Interviewer: The target is a zinc finger CHC2-type domain-containing protein from the Chryseobacterium group, possibly just one domain of it.

Target sequence: MNCIQFNSISLEEVLLSLGHLPTKQNEKEAWYLNPFANESQASFKINKSLNKWYLFSEGIGGNNTDFMKKYLNASVNEVLFWAEDQNFSSFQNQKFSNNKLENLSKTMRSLK

Starting minibinder, 65 residues: SKELARLLIRQAREAQQAAIQDPDKLPTLRAAVELLKENATTKRMRFFYRVYKNEFKRIAARYAQ

A model of the two together, with the target as the first chain:
Amino acid sequence: MNCIQFNSISLEEVLLSLGHLPTKQNEKEAWYLNPFANESQASFKINKSLNKWYLFSEGIGGNNTDFMKKYLNASVNEVLFWAEDQNFSSFQNQKFSNNKLENLSKTMRSLK
Amino acid sequence: SKELARLLIRQAREAQQAAIQDPDKLPTLRAAVELLKENATTKRMRFFYRVYKNEFKRIAARYAQ
């Protein structure tokens, strides 16, 4: 997996995989408690169409890779190691579609 | 071995997913983290040990509030 692939995964799915649920949302935005700290204020927002986040308490934002670098305190390569070990359903479905002729039997065993 | 490493990482991921949903699964996650620590002989394994150690702390703190 590369950064382009990881950044195309819905940030909502990434947050859900870490146990973070929105406190409020609509079709365009979702608001979360700060996922980087155990705080009770909803200072974190995602823009669903851009698939980008913003943390108002620190004035920072970015894509999925930027989020996970801060969340894990990790390099880009370490983030991609982590992402490949996850079972993101949107990525697994995309990977299956793109590789079905080459690795169908192996991909079928790994589907969740 | 590479096979043991994959197993320990998978077990930690599964235990983390379970602990997100159920605080009674936190001891299982703690045990998985300790196995990662005991087998953290490569850069990759040390990274996953830190990841799931920090996930244990975060999830435990969330339930304690």
């Amino acid at each position: 997996m590369n950064c382009i692939q990881f950044n195309s995964i819905s940030l909502e799915e990434v947050l859900l995989s870490l146990g973070h649920l929105p406190t409020k949302q609509n079709e365009k935005e979702a608001w979360y408690l700060n996922p980087f700290a155990n705080e009770s204020q909803a200072s974190f927002k995602i823009n669903k169409s851009l698939n980008k986040w913003y943390l108002f308490s620190e004035g920072i934002g970015g894509n999925n890779t930027d989020f996970m670098k801060k969340y894990l305190n990790a390099s880009v390569n370490e983030v991609l190691f982590w992402a490949e070990d996850q079972n993101f359903s949107s990525f697994q479905n995309q990977k299956f579609s793109n590789n079905k002729l080459e690795n169908l039997s192996k991909t079928m065993r790994s589907l969740k | 071995s590479k096979e043991l490493a994959r197993l320990l990482i998978r077990q930690a991921r599964e235990a983390q997913q379970a602990a997100i949903q159920d605080p009674d699964k936190l001891p299982t996650l703690r045990a998985a983290v300790e196995l990662l620590k005991e087998n953290a002989t490569t850069k990759r394994m040390r990274f996953f040990y830190r990841v799931y150690k920090n996930e244990f702390k975060r999830i435990a703190a969330r339930y304690a509030q």

How does the binder sit?

Designer: It uses its first and third helices. On helix 1, R13 forms a salt bridge with target D85, Q17 hydrogen-bonds to the backbone of target S17, and I20 rests on target L18 and G19. On helix 3, F47, F48 and V51 cover a largely hydrophobic patch around target L72, A74, F81 and W82. Binder R50 pairs with target E78, while R58 and R62 reach the backbone of target L18 and G19. All structures here, and all verdicts on binding, are computed rather than measured.

Interviewer: What does R to E at binder position 13 do?

Designer: Predicted binding is greatly reduced, so the starting sequence remains the working design. Besides its salt bridge, R13 bonds to the backbone of target D85 and leans on Q86. Glutamate probably repels D85, and the variant has no reliable placement.

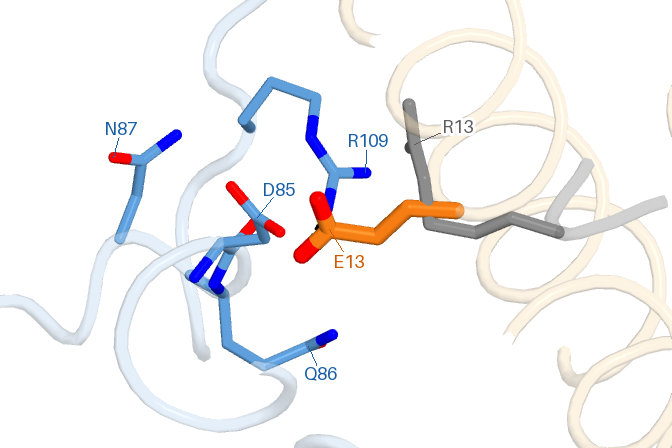
R to E at position 13, with the old side chain gray, the new one orange, and target D85, Q86, N87 and R109 blue. Here and below, any dashes link polar atoms that lie close in one sampled model; the text goes by what most predictions agree on, which may be fewer bonds.

Interviewer: And D to E at position 24, K to S at 43 and R to K at 44?

Designer: The modelled interface improves, and this becomes the working design. Binder R44 only grazes target D85, and none of the new residues has a lasting contact. The contacts don't explain the gain, and no single substitution can take the credit.

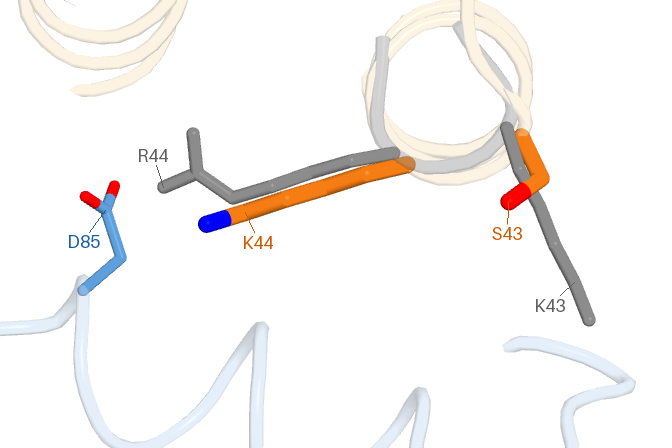
R to K at position 44 and K to S at 43, with target D85.

Interviewer: What about Q to Y at position 16, I to A at 20 and F to Y at 47?

Designer: That design is predicted to bind far worse and is dropped. It finds no convincing position on the target. Alanine may leave target L18 and G19 poorly covered, and tyrosine adds a hydroxyl where F47 meets target A74, E78 and W82, but the substitutions' effects can't be separated.

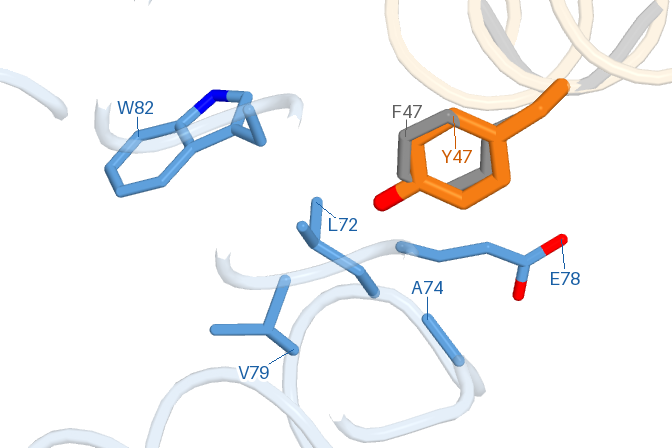
F to Y at position 47, overlaid on the earlier pose beside target A74, E78 and W82.

Interviewer: How does K to R at position 37 fare?

Designer: Predicted binding is essentially unchanged, so lysine stays. This helix 2 position keeps its positive charge, and neither side chain holds on to the target.

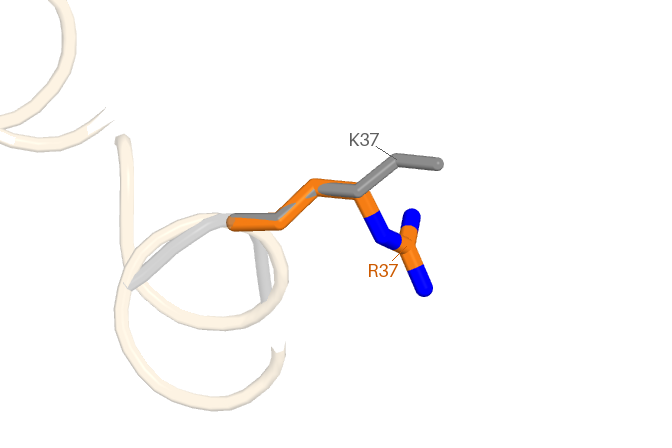
K to R at position 37, with no target residue close enough to draw.

Interviewer: And I to Q at position 20?

Designer: The modelled interaction gets weaker, and isoleucine is kept. Glutamine hydrogen-bonds to target H20 and the L18 backbone, and binder Q16 and Q21 gain backbone bonds nearby. However, binder R58 and R62 lose theirs to target L18 and G19. New hydrogen bonds may be a poor trade when they displace existing ones.

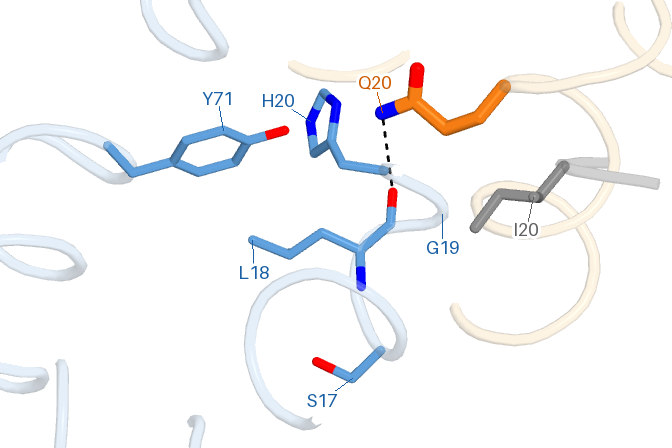
I to Q at position 20, with target L18, G19 and H20.

Interviewer: What happens with R to K at position 50, R to K at 62 and Q to R at 65?

Designer: The predicted effect is negative, so none is adopted. Both lysines preserve the arginines' backbone bonds, to target N73 and G19, and R65 settles against target N38. But position 50 loses its salt bridge to target E78, a plausible cost, though this design doesn't isolate it.

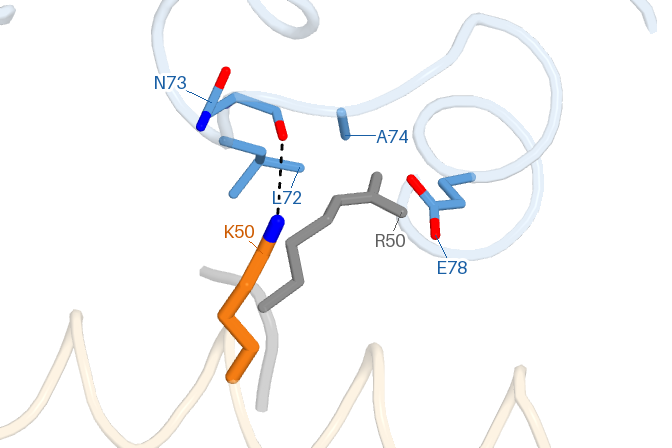
R to K at position 50, with target N73 and E78.

Interviewer: And I to T at position 20, Y to N at 52 and R to K at 58?

Designer: The modelled interface deteriorates sharply, and the working design stands. Position 52 loses a hydrogen bond to target Q86, and K58 fails to reproduce arginine's bonds to target Y71 and the L18 backbone. T20 does bond to that backbone, but the binder shifts and R62 lets go of target G19. Fresh packing elsewhere apparently can't compensate.

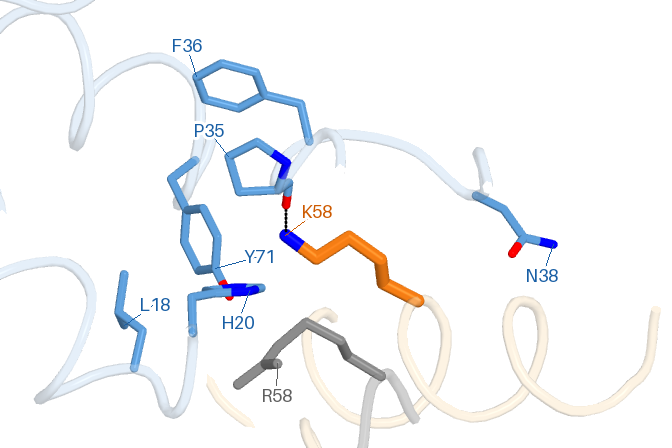
R to K at position 58, with target L18, F36 and Y71.

Interviewer: What does L to M at position 7 do?

Designer: The predicted effect is about neutral, and leucine remains. One hydrophobic residue replaces another on helix 1, with neither steadily touching the target.

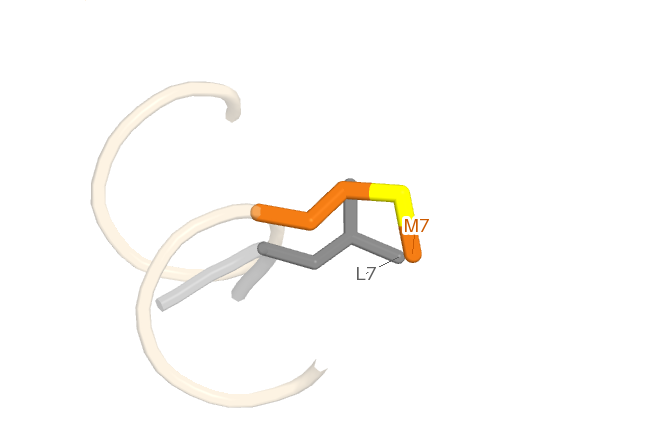
L to M at position 7, with no target residue near enough to show.

Interviewer: How about I to K at position 20, F to Y at 47 and R to L at 58?

Designer: Predicted binding is much reduced, so these are left behind. No dependable pose emerges. The design puts a charge at one hydrophobic contact and a hydroxyl at another, and removes a side chain that bonds to target L18 and Y71. Any of these could contribute.

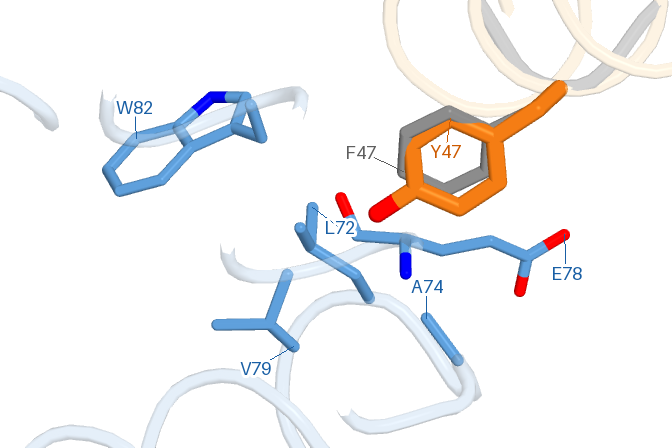
F to Y at position 47, superimposed on the earlier pose near target A74, E78 and W82.

Interviewer: And F to W at position 48?

Designer: It is predicted to bind about as well, and the working design keeps phenylalanine. Both rings lie against target F81, W82 and D85, suggesting that there is room for extra bulk but little to gain from it.

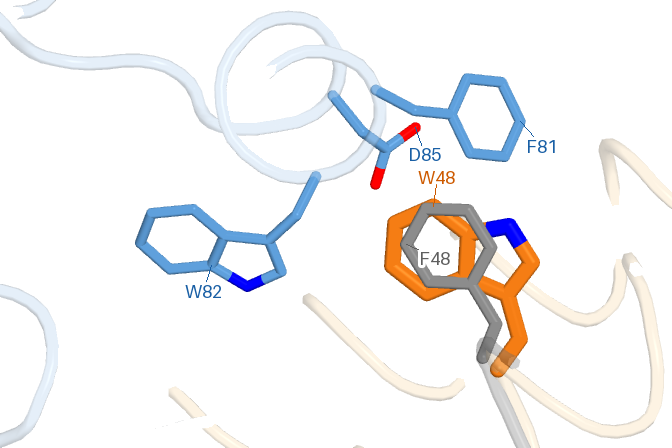
F to W at position 48, with target F81, W82 and D85.

Interviewer: What about F to D at position 47?

Designer: The predicted effect is strongly negative, so F47 stays. The variant can't be placed with confidence. Aspartate removes the ring covering target A74 and W82 and brings a negative charge toward target E78, both likely penalties.

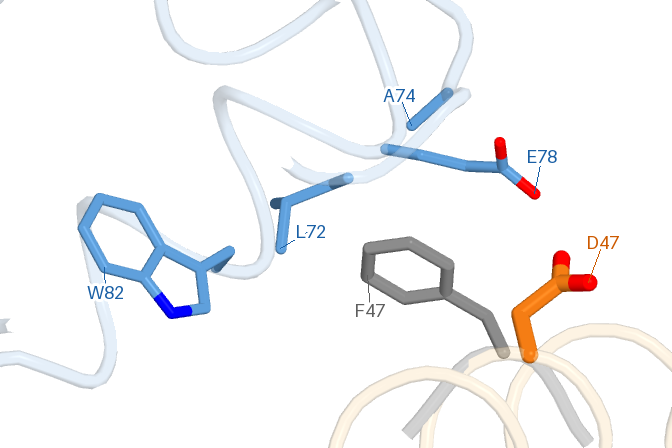
F to D at position 47, laid onto the earlier pose with target A74, E78 and W82.

Interviewer: And F to L at position 47?

Designer: The modelled interaction gets much weaker, and leucine is rejected. It still touches target E78 but loses A74 and W82, although binder I9 picks up target D85. Hydrophobicity alone seems insufficient here; the ring's reach and flat shape probably matter.

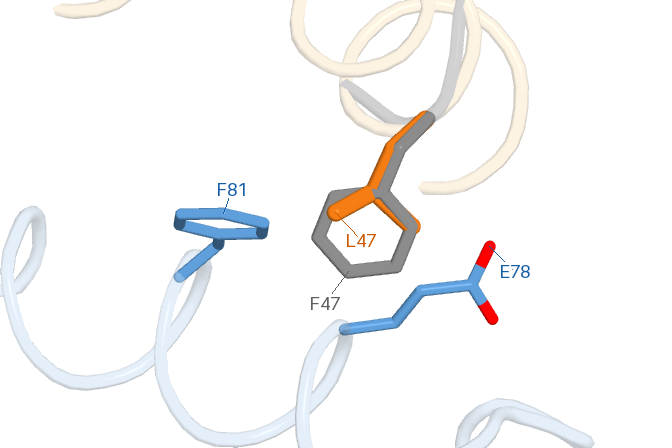
F to L at position 47, with the old binder laid onto the new pose beside target E78 and F81.

Interviewer: What comes of F to W at position 47, E to D at 55 and R to K at 58?

Designer: This design is predicted to bind far worse and is set aside. Its placement is uncertain. Binder E55 and R58 both hydrogen-bond to target Y71, so shorter replacements may fall short of it, while tryptophan may crowd the space F47 fills. Each substitution keeps its chemical class but changes the geometry.

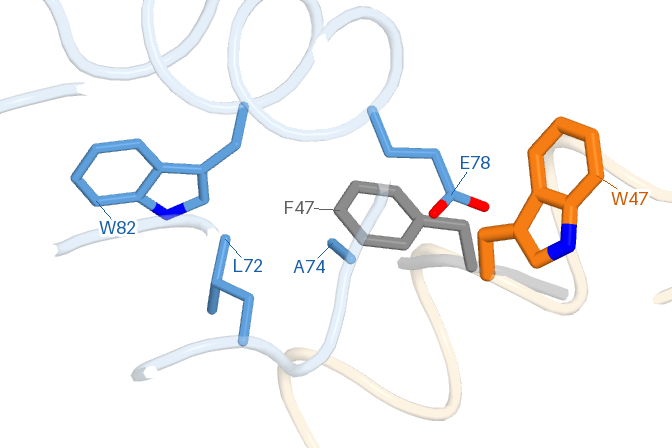
F to W at position 47, overlaid on the earlier pose with target L72, A74, E78 and W82.

Interviewer: How does R to E at position 13 fare in the current working design?

Designer: Predicted binding is again greatly reduced, and arginine is retained. As before, there is no trustworthy pose, consistent with a salt bridge to target D85 turning into repulsion.

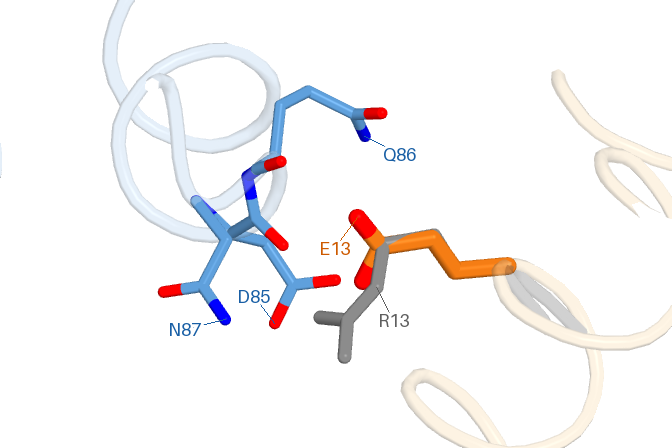
R to E at position 13, placed on the earlier pose near target D85, Q86 and N87.

Interviewer: And A to K at position 60?

Designer: The predicted effect is positive, and K60 joins the working design. Neither residue at this helix 3 position makes a stable contact with the target, so the contacts offer no explanation. An indirect effect on the helix or its surface charge is possible.

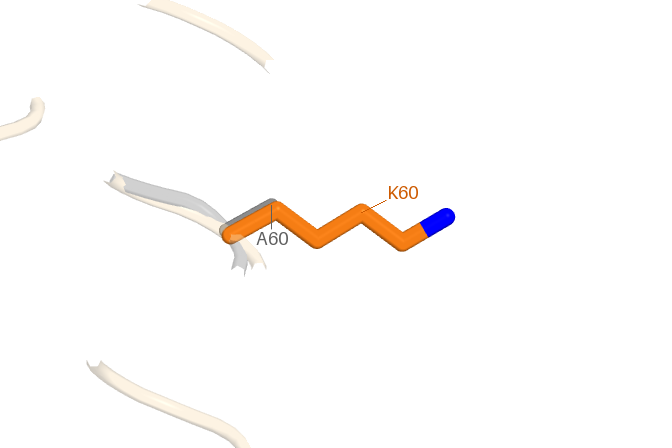
A to K at position 60, with no target residue within drawing range.

Interviewer: What about Q to L at position 16, F to Y at 48 and V to I at 51?

Designer: The modelled interface deteriorates severely, so none carries forward. Y48 hydrogen-bonds to target D85 but gives up packing against F81 and W82. I51 still meets target L72, position 16 loses its faint contacts, and binder R58 switches from the backbone of target L18 to that of Y71. Uncovering the aromatic patch is one possible cause.

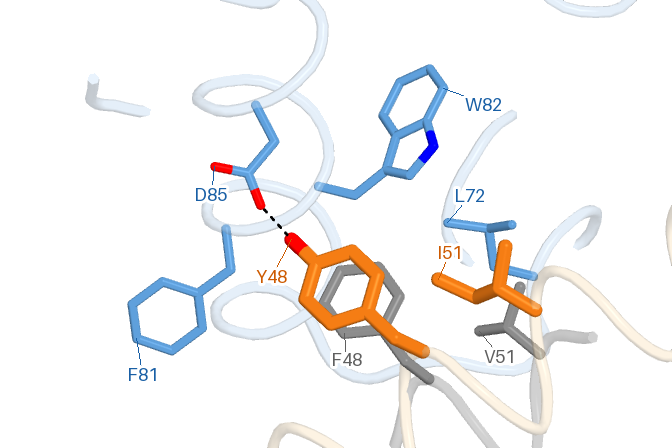
F to Y at position 48 and V to I at 51, with target L72, F81, W82 and D85.

Interviewer: And Y to F at position 52?

Designer: The modelled interaction gets far weaker, so tyrosine stays. In this working design Y52 only brushes target D85 and Q86. Yet without its hydroxyl, binder R58 loses its bonds to the target's L18 backbone and Y71 side chain, taking the Y71 backbone instead. The hydroxyl may help seat helix 3, though its own contacts hardly explain so large a loss.

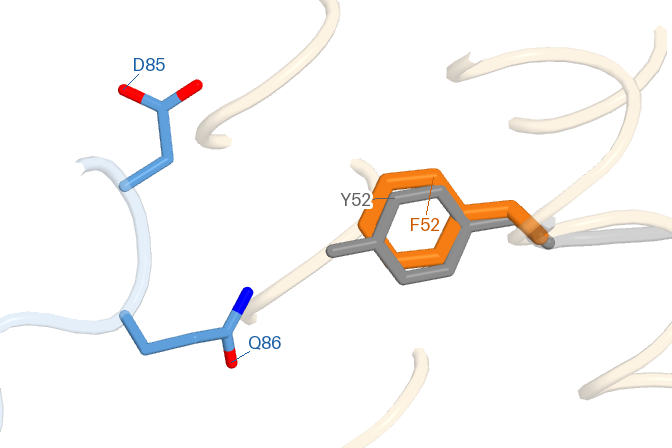
Y to F at position 52, with target D85 and Q86.

Interviewer: What does F to M at position 48 do?

Designer: Predicted binding is improved, and M48 enters the working design. Methionine keeps the contact with target F81 while giving up W82 and D85, and binder K44 and F47 now also lie against F81. A flexible, nonpolar side chain may let its neighbours close in around that ring.

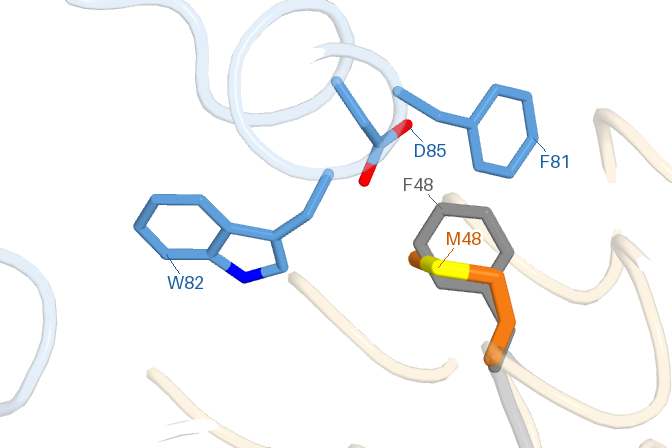
F to M at position 48, with target F81, W82 and D85.

Interviewer: And E to N at position 55?

Designer: Predicted binding is about the same, so glutamate remains. Positions 55 and 58 lose their bonds to the side chain of target Y71, and R58 leaves the target's L18 backbone. New bonds from binder Q16, R58 and R62 to the target backbone may offset that.

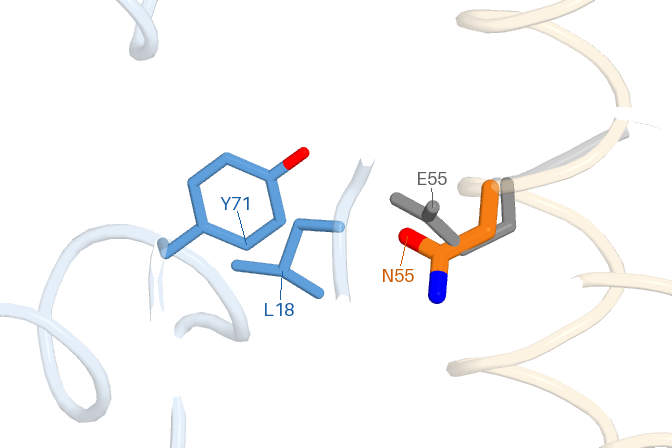
E to N at position 55, with target L18 and Y71.

Interviewer: Which design comes out best overall?

Designer: The one carrying D to E at position 24, K to S at 43, R to K at 44, F to M at 48 and A to K at 60. It is predicted to bind far better than the start, with a confidently modelled interface.

Its sequence: SKELARLLIRQAREAQQAAIQDPEKLPTLRAAVELLKENATTSKMRFMYRVYKNEFKRIKARYAQ

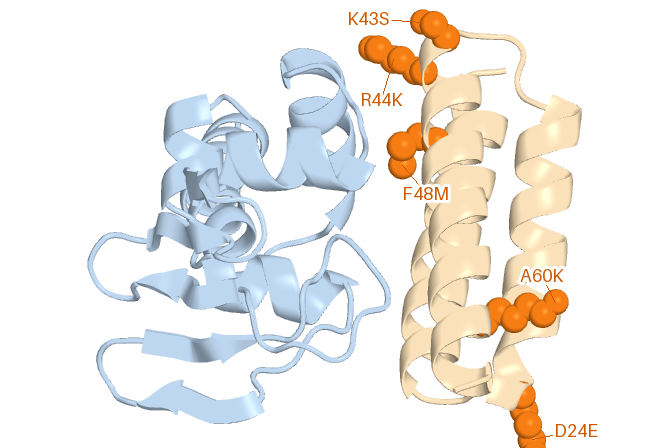
The whole final complex, with the target pale blue, the binder pale orange, and side chains that differ from the start as orange spheres.

Interviewer: What does this target want from a binder?

Designer: The predictions favor a closely fitted hydrophobic centre. That means phenylalanine at 47 against target A74, E78, F81 and W82, with V51 on target L72. At 48, methionine does best, with phenylalanine and tryptophan tolerated. Isoleucine at 20 suits target L18 and G19 better than glutamine does.

Around these, they favor arginine at 13 facing target D85, and tyrosine at 52. Binder Q17, R50, R58 and R62 supply hydrogen bonds to the target backbone, although those three arginines are only replaced in combinations and Q17 is never varied. Binder E55 and R58 also bond to target Y71, with asparagine tolerated at 55. Positions with no steady contact can matter too, as K60 suggests.

The predictions argue against acidic residues at 13 or 47, trading the ring at 47 for leucine, removing the hydroxyl at 52, and adding hydrogen bonds at the expense of established contacts.